A phenylalanine in a surface loop lay at the heart of the site on this target, a peptidase M15C domain-containing protein from Nitrobacteraceae. An 83-residue minibinder was altered against it in steps, each made on the running best and compared with it. Nothing here was measured: the structures were predicted, and every effect on binding was judged from a model's assessment of the interface.

Target sequence: MPNAAVAANVYAWPKDTTAAKNAFYGNFHAARWQQQYLIRITTPFQMYYDKKPIPSLLVNRMCAQAMLSCFNDIWNACDHDQKKVDAAGASDFGGCFNIRPIAGSKNWSNHSWACAVDLSPRSNGFNMKATLSRVVIDVFKAHGARWGGDYRGRKDPMHFEFIRPA

Starting binder: MLKKFTEEELKLIIEEAVGFSPENKDYLEKLFDKWKKSEGKDKKLAEEIVNIALDILGVPKEEHDEYKDIPLNLPEIRKLMKR

Computed backbone of the complex, before any changes:
């Protein structure tokens, strides 16, 4: 019963406003933001982008430890078995650092701050029934991530972000 | 007076941004395909492509307009990446 409260406090993620995201994750338009805020993490299992193996993920340093902890927890829950990770949907990388606006908006996607990750995008599209394992979803939630499958509007089941509701 | 970017310039800066971060490929290519369907006439879309690619490559936003006034070729893009 105290685990959820402890996890949220440990990871004090910013609210989903531009001001809070810029304060915590840096302003991605600013000089040297990539040098100051982006780091590469190496996951404990093989990940793939567009079916090709990738050696690392580019992540905002302010959430990189939480992201890596999520992948380590998934690896452990999958018994260090790559095939189990693949079946859980955690190895099909859909993007983390991805600068784009939200469609029809002047607001930027949270991927622009490199504080969100998409997993198994082809089978977890907008408003689809999630195919990601509950283990994956629960691991990210335990680290305070917001899951796009829980959005009140258009659901985005591939999407996890280290952002709190505004 | 808006600059008209060539197909070659847009392809090149997209390739460099995607080389830095491959996960940015799909959105940039979607914009590029839309620009091609406009027969190169959608100057706002071309500027959006360049601005996003420059953000990916780490060019500060206040410098973006400077690069819209020069040819985007490999030497100029290499300078951006060494800043």
């Amino acid at each position: 019963m105290p685990n959820a409260a402890v996890a949220a406090n440990v990871y004090a993620w910013p609210k989903d406003t531009t001001a809070a995201k810029n304060a915590f994750y840096g302003n991605f338009h600013a000089a040297r933001w990539q040098q100051q805020y982006l780091i590469r993490i190496t996951t404990p299992f093989q990940m793939y982008y567009d079916k090709k193996p990738i050696p690392s993920l580019l992540v905002n340093r302010m959430c990189a430890q939480a992201m890596l902890s999520c992948f380590n927890d998934i690896w452990n829950a999958c018994d260090h078995d790559q095939k189990k990770v693949d079946a859980a949907g955690a190895s099909d990388f859909g993007g983390c650092f991805n600068i784009r606006p939200i469609a029809g908006s002047k607001n930027w996607s949270n991927h622009s701050w490199a504080c969100a990750v998409d997993l198994s995008p082809r089978s977890n599209g907008f408003n689809m029934k999630a195919t990601l394992s509950r283990v994956v979803i629960d691991v990210f939630k335990a680290h305070g991530a917001r899951w796009g499958g829980d959005y009140r509007g258009r659901k985005d089941p591939m999407h996890f972000e280290f952002i709190r509701p505004a | 007076m808006l600059k008209k970017f060539t197909e070659e310039e847009l392809k090149l800066i997209i390739e460099e941004a995607v080389g830095f971060s491959p996960e940015n490929k799909d959105y940039l290519e979607k914009l590029f395909d839309k620009w091609k369907k406009s027969e190169g006439k959608d100057k706002k879309l071309a500027e959006e492509i360049v601005n996003i690619a420059l953000d990916i490559l780490g060019v500060p936003k206040e410098e973006h307009d400077e690069y819209k006034d020069i040819p985007l070729n490999l030497p100029e893009i290499r300078k951006l990446m060494k800043r």

That phenylalanine was the target's Phe97. At the start, Glu23 and Asn24 in the binder's second helix hydrogen-bonded to its backbone, while Ile52, Asp55 and Ile56 in the third helix gathered around target Ile99.

The first step, Val18→Pro in a binder loop, made predicted binding far weaker. Valine had made no steady contact with the target, and the variant could not be placed reliably. Proline restricts the backbone and may have disturbed the loop, but the contacts offered no explanation.

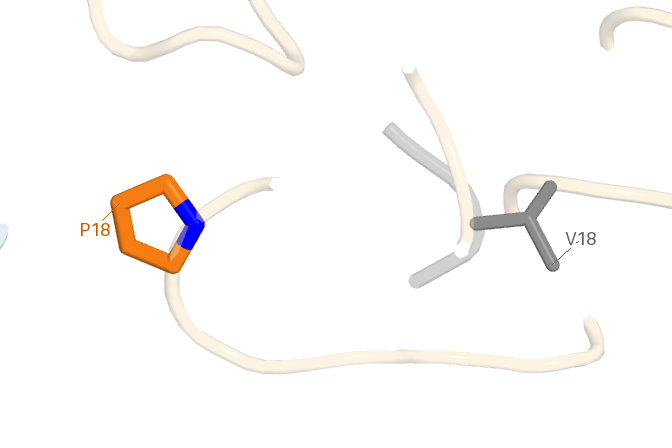
Val18→Pro overlaid on the earlier pose, with the old side chain gray and the new one orange; target residues, blue in close-ups, are too distant to appear. Each close-up shows one of several predicted models, with close polar atoms joined by dashes; the description keeps to bonds found in a majority of the models.

Glu23→Lys, in the second helix, was predicted to weaken binding greatly. Glutamate had lain against target Tyr49, Phe93 and Gly95 through Phe97, hydrogen-bonding to the backbone of Cys96 and Phe97. With lysine, no dependable complex emerged. A carboxylate can accept hydrogen bonds from backbone amides, which lysine's positively charged amine cannot.

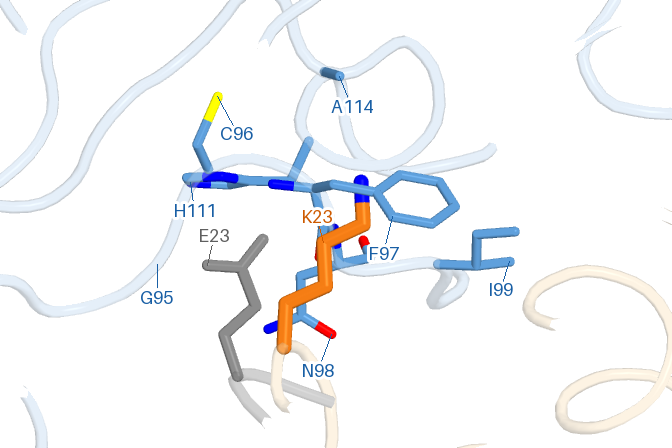
Glu23→Lys on the earlier pose, beside target Cys96, Phe97 and Asn98.

With Glu23→Ile, predicted binding was also far weaker, and the binder's position was uncertain. Isoleucine offers packing surface but no side-chain hydrogen bonds, which suggested that hydrophobic bulk could not replace an acid beside this target loop.

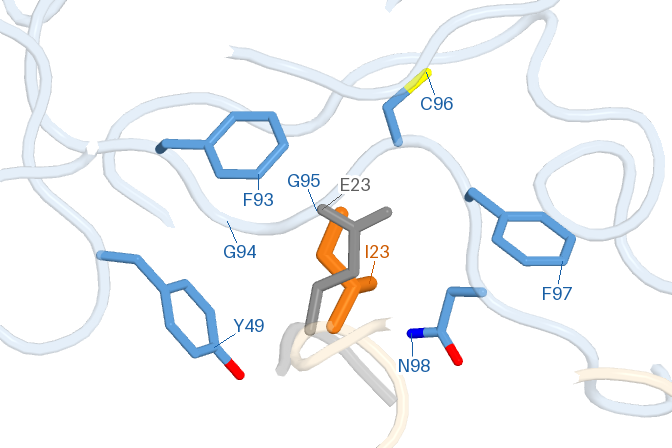
Glu23→Ile on the earlier pose, near target Tyr49, Phe93 and Phe97.

The next step combined Glu23→Asp, Tyr27→His and Ile56→Val, and was predicted to weaken binding sharply. Binder Tyr27 had rested on target Arg100 and Pro101, and binder Ile56 on target Ile99. All three side chains became smaller along the same target loop, and no reliable pose remained. Their separate effects could not be told apart.

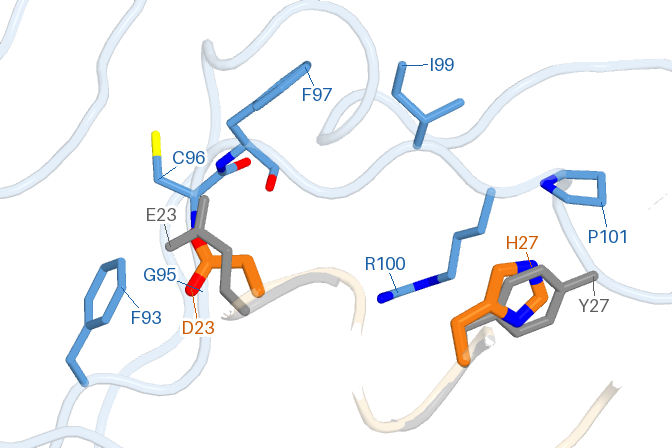
Glu23→Asp and Tyr27→His on the earlier pose, with target Cys96, Phe97, Arg100 and Pro101.

Pro22→Ile, early in the second helix, gave stronger predicted binding and was carried forward. Isoleucine still leaned on target Tyr49, although proline's backbone hydrogen bond to that residue was gone. Binder Phe20 gained packing against target Leu38 and Phe97, while binder Ile52 left target Trp108. A less constrained backbone bearing a hydrophobic side chain may have let the neighbouring binder loop settle better.

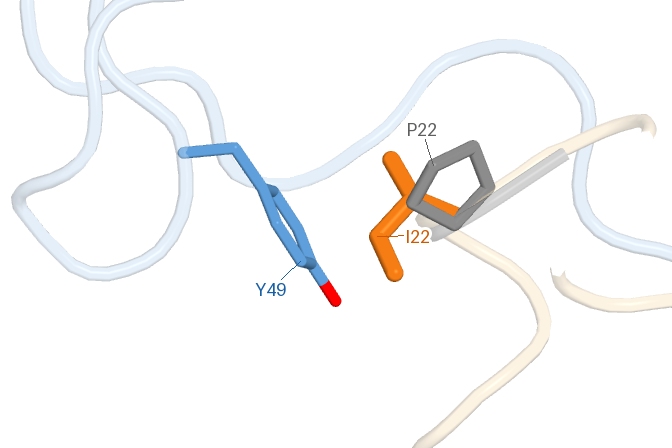
Pro22→Ile beside target Tyr49.

Together, Ile22→Gly, Glu23→Gln and Ile56→Val left predicted binding much weaker. The model found no convincing placement. Glycine removed the side chain that had met target Tyr49, glutamine removed the charge beside target Cys96 and Phe97, and valine shortened the reach toward target Ile99. Any of these could have contributed.

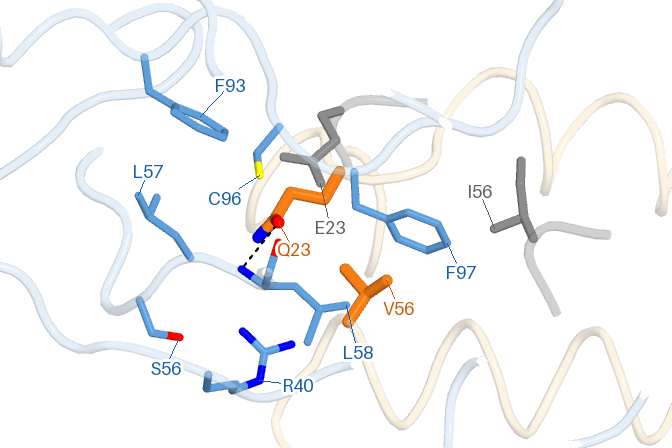
Glu23→Gln and Ile56→Val, with target Arg40, Leu58, Phe93, Cys96 and Phe97.

Val18→Pro, now in the Ile22 background, was predicted to weaken binding. Unlike valine, proline reached target Gln35, and the backbone of binder Gly19 gained a hydrogen bond to target Gln34. However, binder Phe20 lost its packing against target Gln34, Leu38 and Phe97, which may have outweighed these and other new contacts.

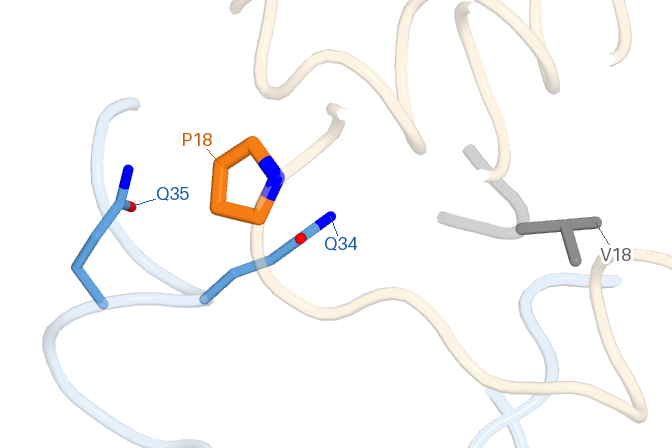
Val18→Pro near target Gln34 and Gln35, with the old binder overlaid on the new pose.

Predicted binding became stronger with Ile56→Leu in the third helix, and this variant became the running best. Leucine kept the backbone hydrogen bond to target Gln34 and the contact with target Ile99, and also reached Phe97. It branches farther from the backbone than isoleucine, a shape that probably spanned these hydrophobic residues better. Among other shifts, binder Asp26 met target Tyr49 and binder Glu48 met target Pro101.

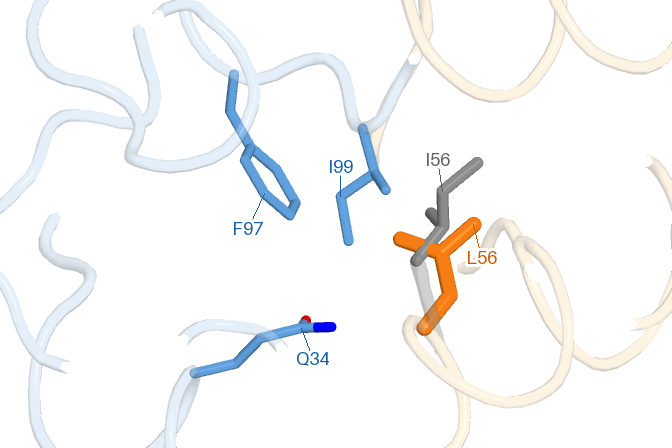
Ile56→Leu with target Gln34, Phe97 and Ile99.

Next door, Asp55→Ile left predicted binding about the same and was not kept. Aspartate's hydrogen bond to target His29 gave way to packing against target Phe28, His29, Ile99 and Trp108. Meanwhile, binder Lys61 lost its backbone hydrogen bond with His29, and binder Tyr27 left target Pro101. The hydrophobic gain and these losses apparently cancelled.

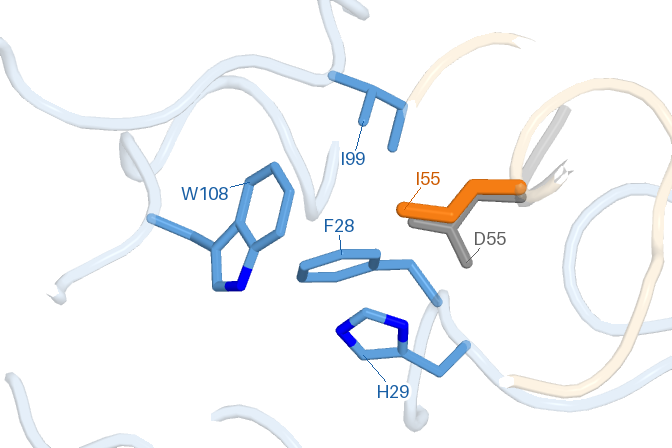
Asp55→Ile among target Phe28, His29, Ile99 and Trp108.

Tried with Leu56 in place, Val18→Pro again gave weaker predicted binding. Neither residue touched the target consistently, but binder Asn24 lost its hydrogen bond to the backbone of target Phe97. The cost may therefore have been indirect, passed along the loop to the second helix.

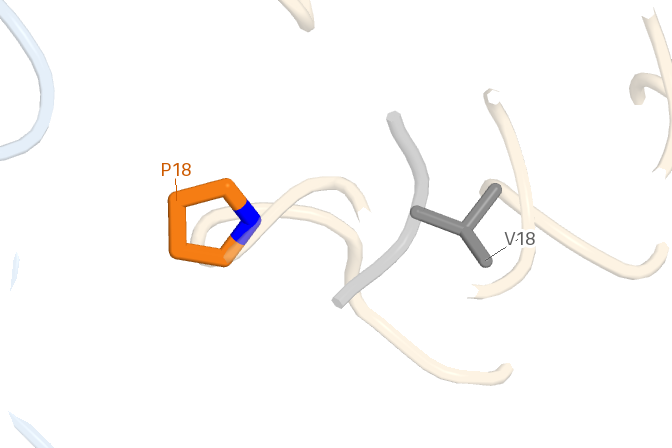
Val18→Pro with the old binder overlaid on the new pose and no target residue close enough to draw.

A step joining Phe20→Met, Ser21→Ala and Tyr27→Asp was predicted to weaken binding severely. In the running best, the Phe20 backbone had hydrogen-bonded to target Arg40, Ser21 had grazed target Phe97, and Tyr27 had covered target Arg100 and Pro101. The variant had no trustworthy pose. Losing two aromatic rings was a plausible cause, though no change was isolated.

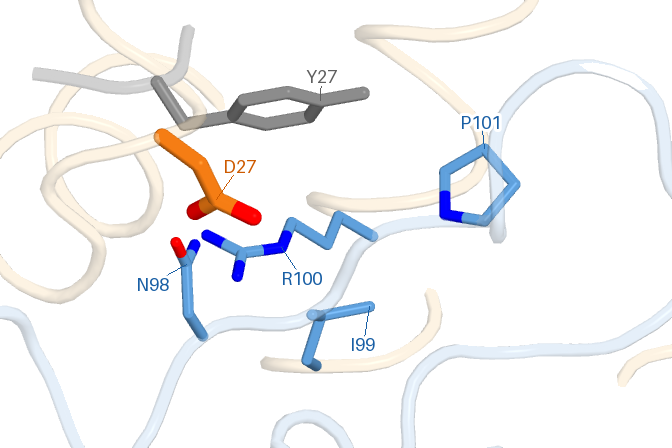
Tyr27→Asp on the earlier pose, near target Arg100 and Pro101.

The pair Tyr27→Arg and Val59→Tyr produced far weaker predicted binding, with the binder's placement unresolved. Arginine put a positive charge where the ring had met target Arg100, inviting repulsion. The new tyrosine added bulk at a binder loop position that had only brushed target His29. Either could have been responsible.

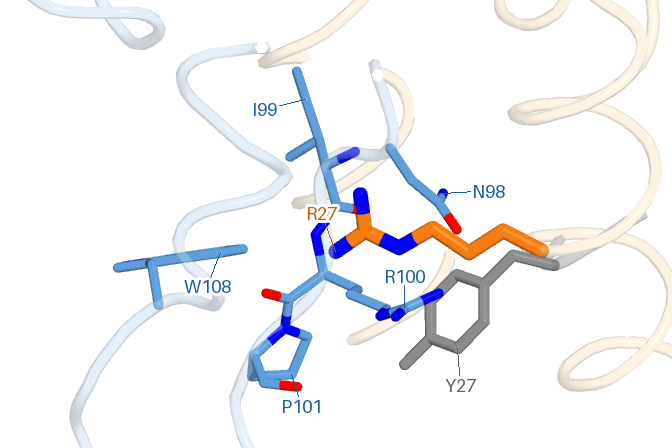
Tyr27→Arg on the earlier pose, with target Arg100, Pro101 and Trp108.

Val18→Pro, Leu54→Phe and Met81→Gln together were predicted to strengthen binding, and all three were kept. None of these positions, in the loop, third helix and fifth helix respectively, held a steady target contact before or after, and binder Phe20 lost its backbone hydrogen bond to target Arg40. The contacts thus did not explain the gain. Because proline alone had been unfavourable on the same running best, one or both of its companions presumably made the difference.

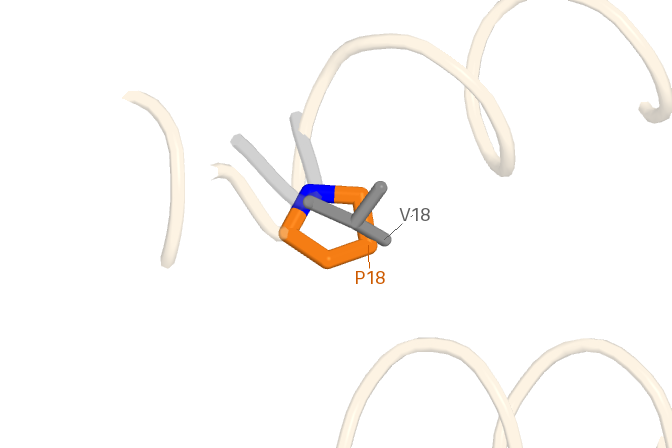
Val18→Pro, with no target residue near enough to be shown.

With Glu23→Asp and Asp55→Ile, predicted binding was stronger, and both changes entered the running best. The shorter Asp23 stayed against target Tyr49 and Gly95 and made a backbone hydrogen bond to target Asn98, giving up glutamate's bonds to the Cys96 and Phe97 backbone. Ile55 traded the hydrogen bond to target His29 for packing on target Phe28, His29, Ile99 and Trp108, plus a backbone hydrogen bond to target Gln34.

Elsewhere, binder Pro18 settled on target Gln34 and Gln35, and the backbone of binder Gly19 bonded to Gln34. Binder Lys61 left target His29, and binder Leu56 left target Ile99. The binder seemed to have shifted into a fit that suited the shorter acid, but neither change could be credited alone.

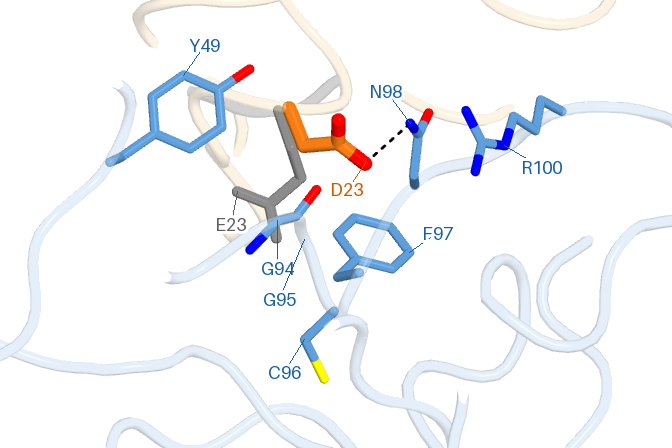
Glu23→Asp with target Tyr49, Gly95, Phe97 and Asn98.

Predicted binding was far weaker after Gly19→Leu, Tyr27→Ser and Pro60→Tyr, and no credible complex was modelled. Leucine may have crowded the spot where glycine had bonded to target Gln34. Serine removed the ring lying on target Arg100, and tyrosine replaced a compact, rigid residue against target Ala31. The step did not separate these effects.

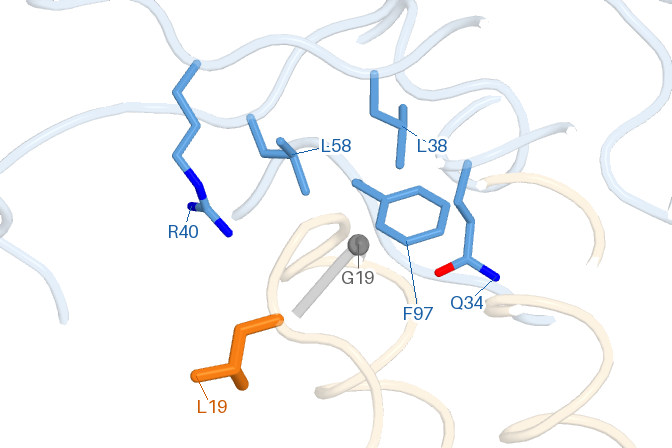
Gly19→Leu on the earlier pose, near target Gln34, Leu38, Leu58 and Phe97.

Ser21→Thr, in the loop before the second helix, was predicted to weaken binding by a wide margin. Threonine preserved serine's packing on target Phe97 and its hydrogen bond to that residue's backbone, and added contact with target Leu58. Yet binder Pro18 and Gly19 lost their hold on the target's Gln34 and Gln35 region. The extra methyl group may have levered the loop away.

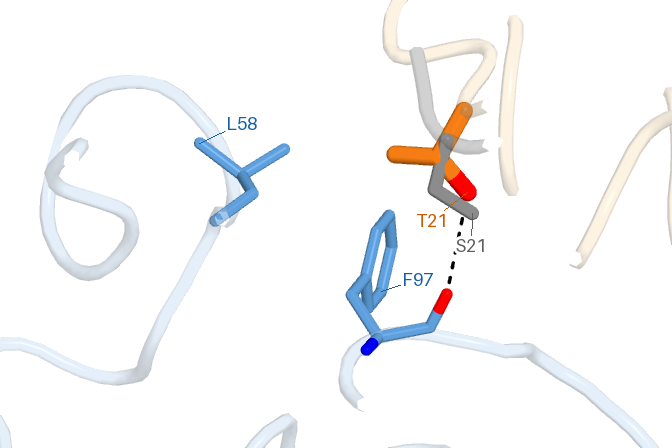
Ser21→Thr with target Leu58 and Phe97.

Ala17→Gly with Ile22→Val made predicted binding weaker. Valine still met target Tyr49, but glycine lacked alanine's faint contact with target Gln34. Binder Pro18 and Gly19 again came away from the Gln34 and Gln35 region, although binder Leu56 regained target Ile99. A more flexible loop or the smaller side chain at position 22 could have been the cause.

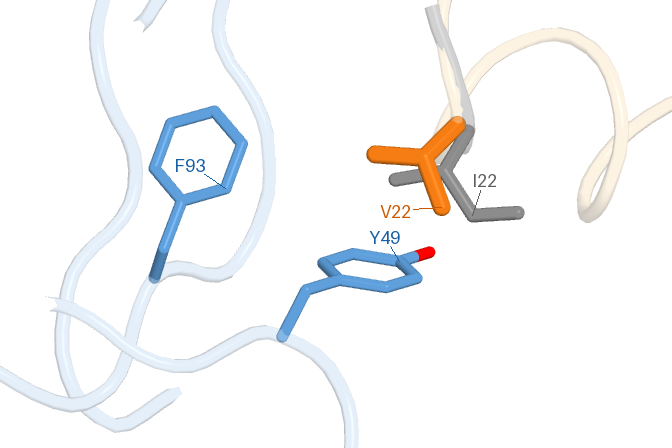
Ile22→Val beside target Tyr49 and Phe93.

The best design overall came from the step pairing Glu23→Asp with Asp55→Ile. It also carried Val18→Pro, Pro22→Ile, Leu54→Phe, Ile56→Leu and Met81→Gln. Its predicted binding was far stronger than that of the start, and its interface was modelled with confidence.

Final binder: MLKKFTEEELKLIIEEAPGFSIDNKDYLEKLFDKWKKSEGKDKKLAEEIVNIAFILLGVPKEEHDEYKDIPLNLPEIRKLQKR

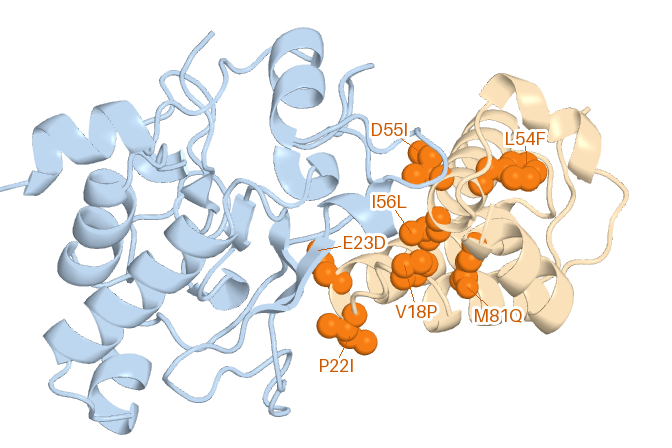
The whole final complex, with the target pale blue, the binder pale orange and side chains that differ from the start as orange spheres.

The predictions favored a binder that met the target's Gly95 to Pro101 loop with polar groups from one helix and hydrophobic side chains from another. On the polar side, that meant an acid at binder position 23 (glutamate, or aspartate in the final setting), with Asn24 hydrogen-bonding to target Asn98 and the Ile99 backbone. These were flanked by binder Ile22 on target Tyr49 and binder Tyr27 on target Arg100. On the hydrophobic side, binder Ile52 covered target Ile99 and binder Leu56 reached target Phe97. Binder Ile55 filled the patch formed by target Phe28, His29, Ile99 and Trp108, though it was neutral when tried alone.

The predictions also favored a close-fitting binder loop, with small residues at 19 and 21 against target Gln34 and Phe97. They disfavored lysine or isoleucine at binder position 23, threonine at 21, and proline at 18 as a lone change. Every replacement of binder Tyr27 also came with far weaker predicted binding, although always alongside other changes.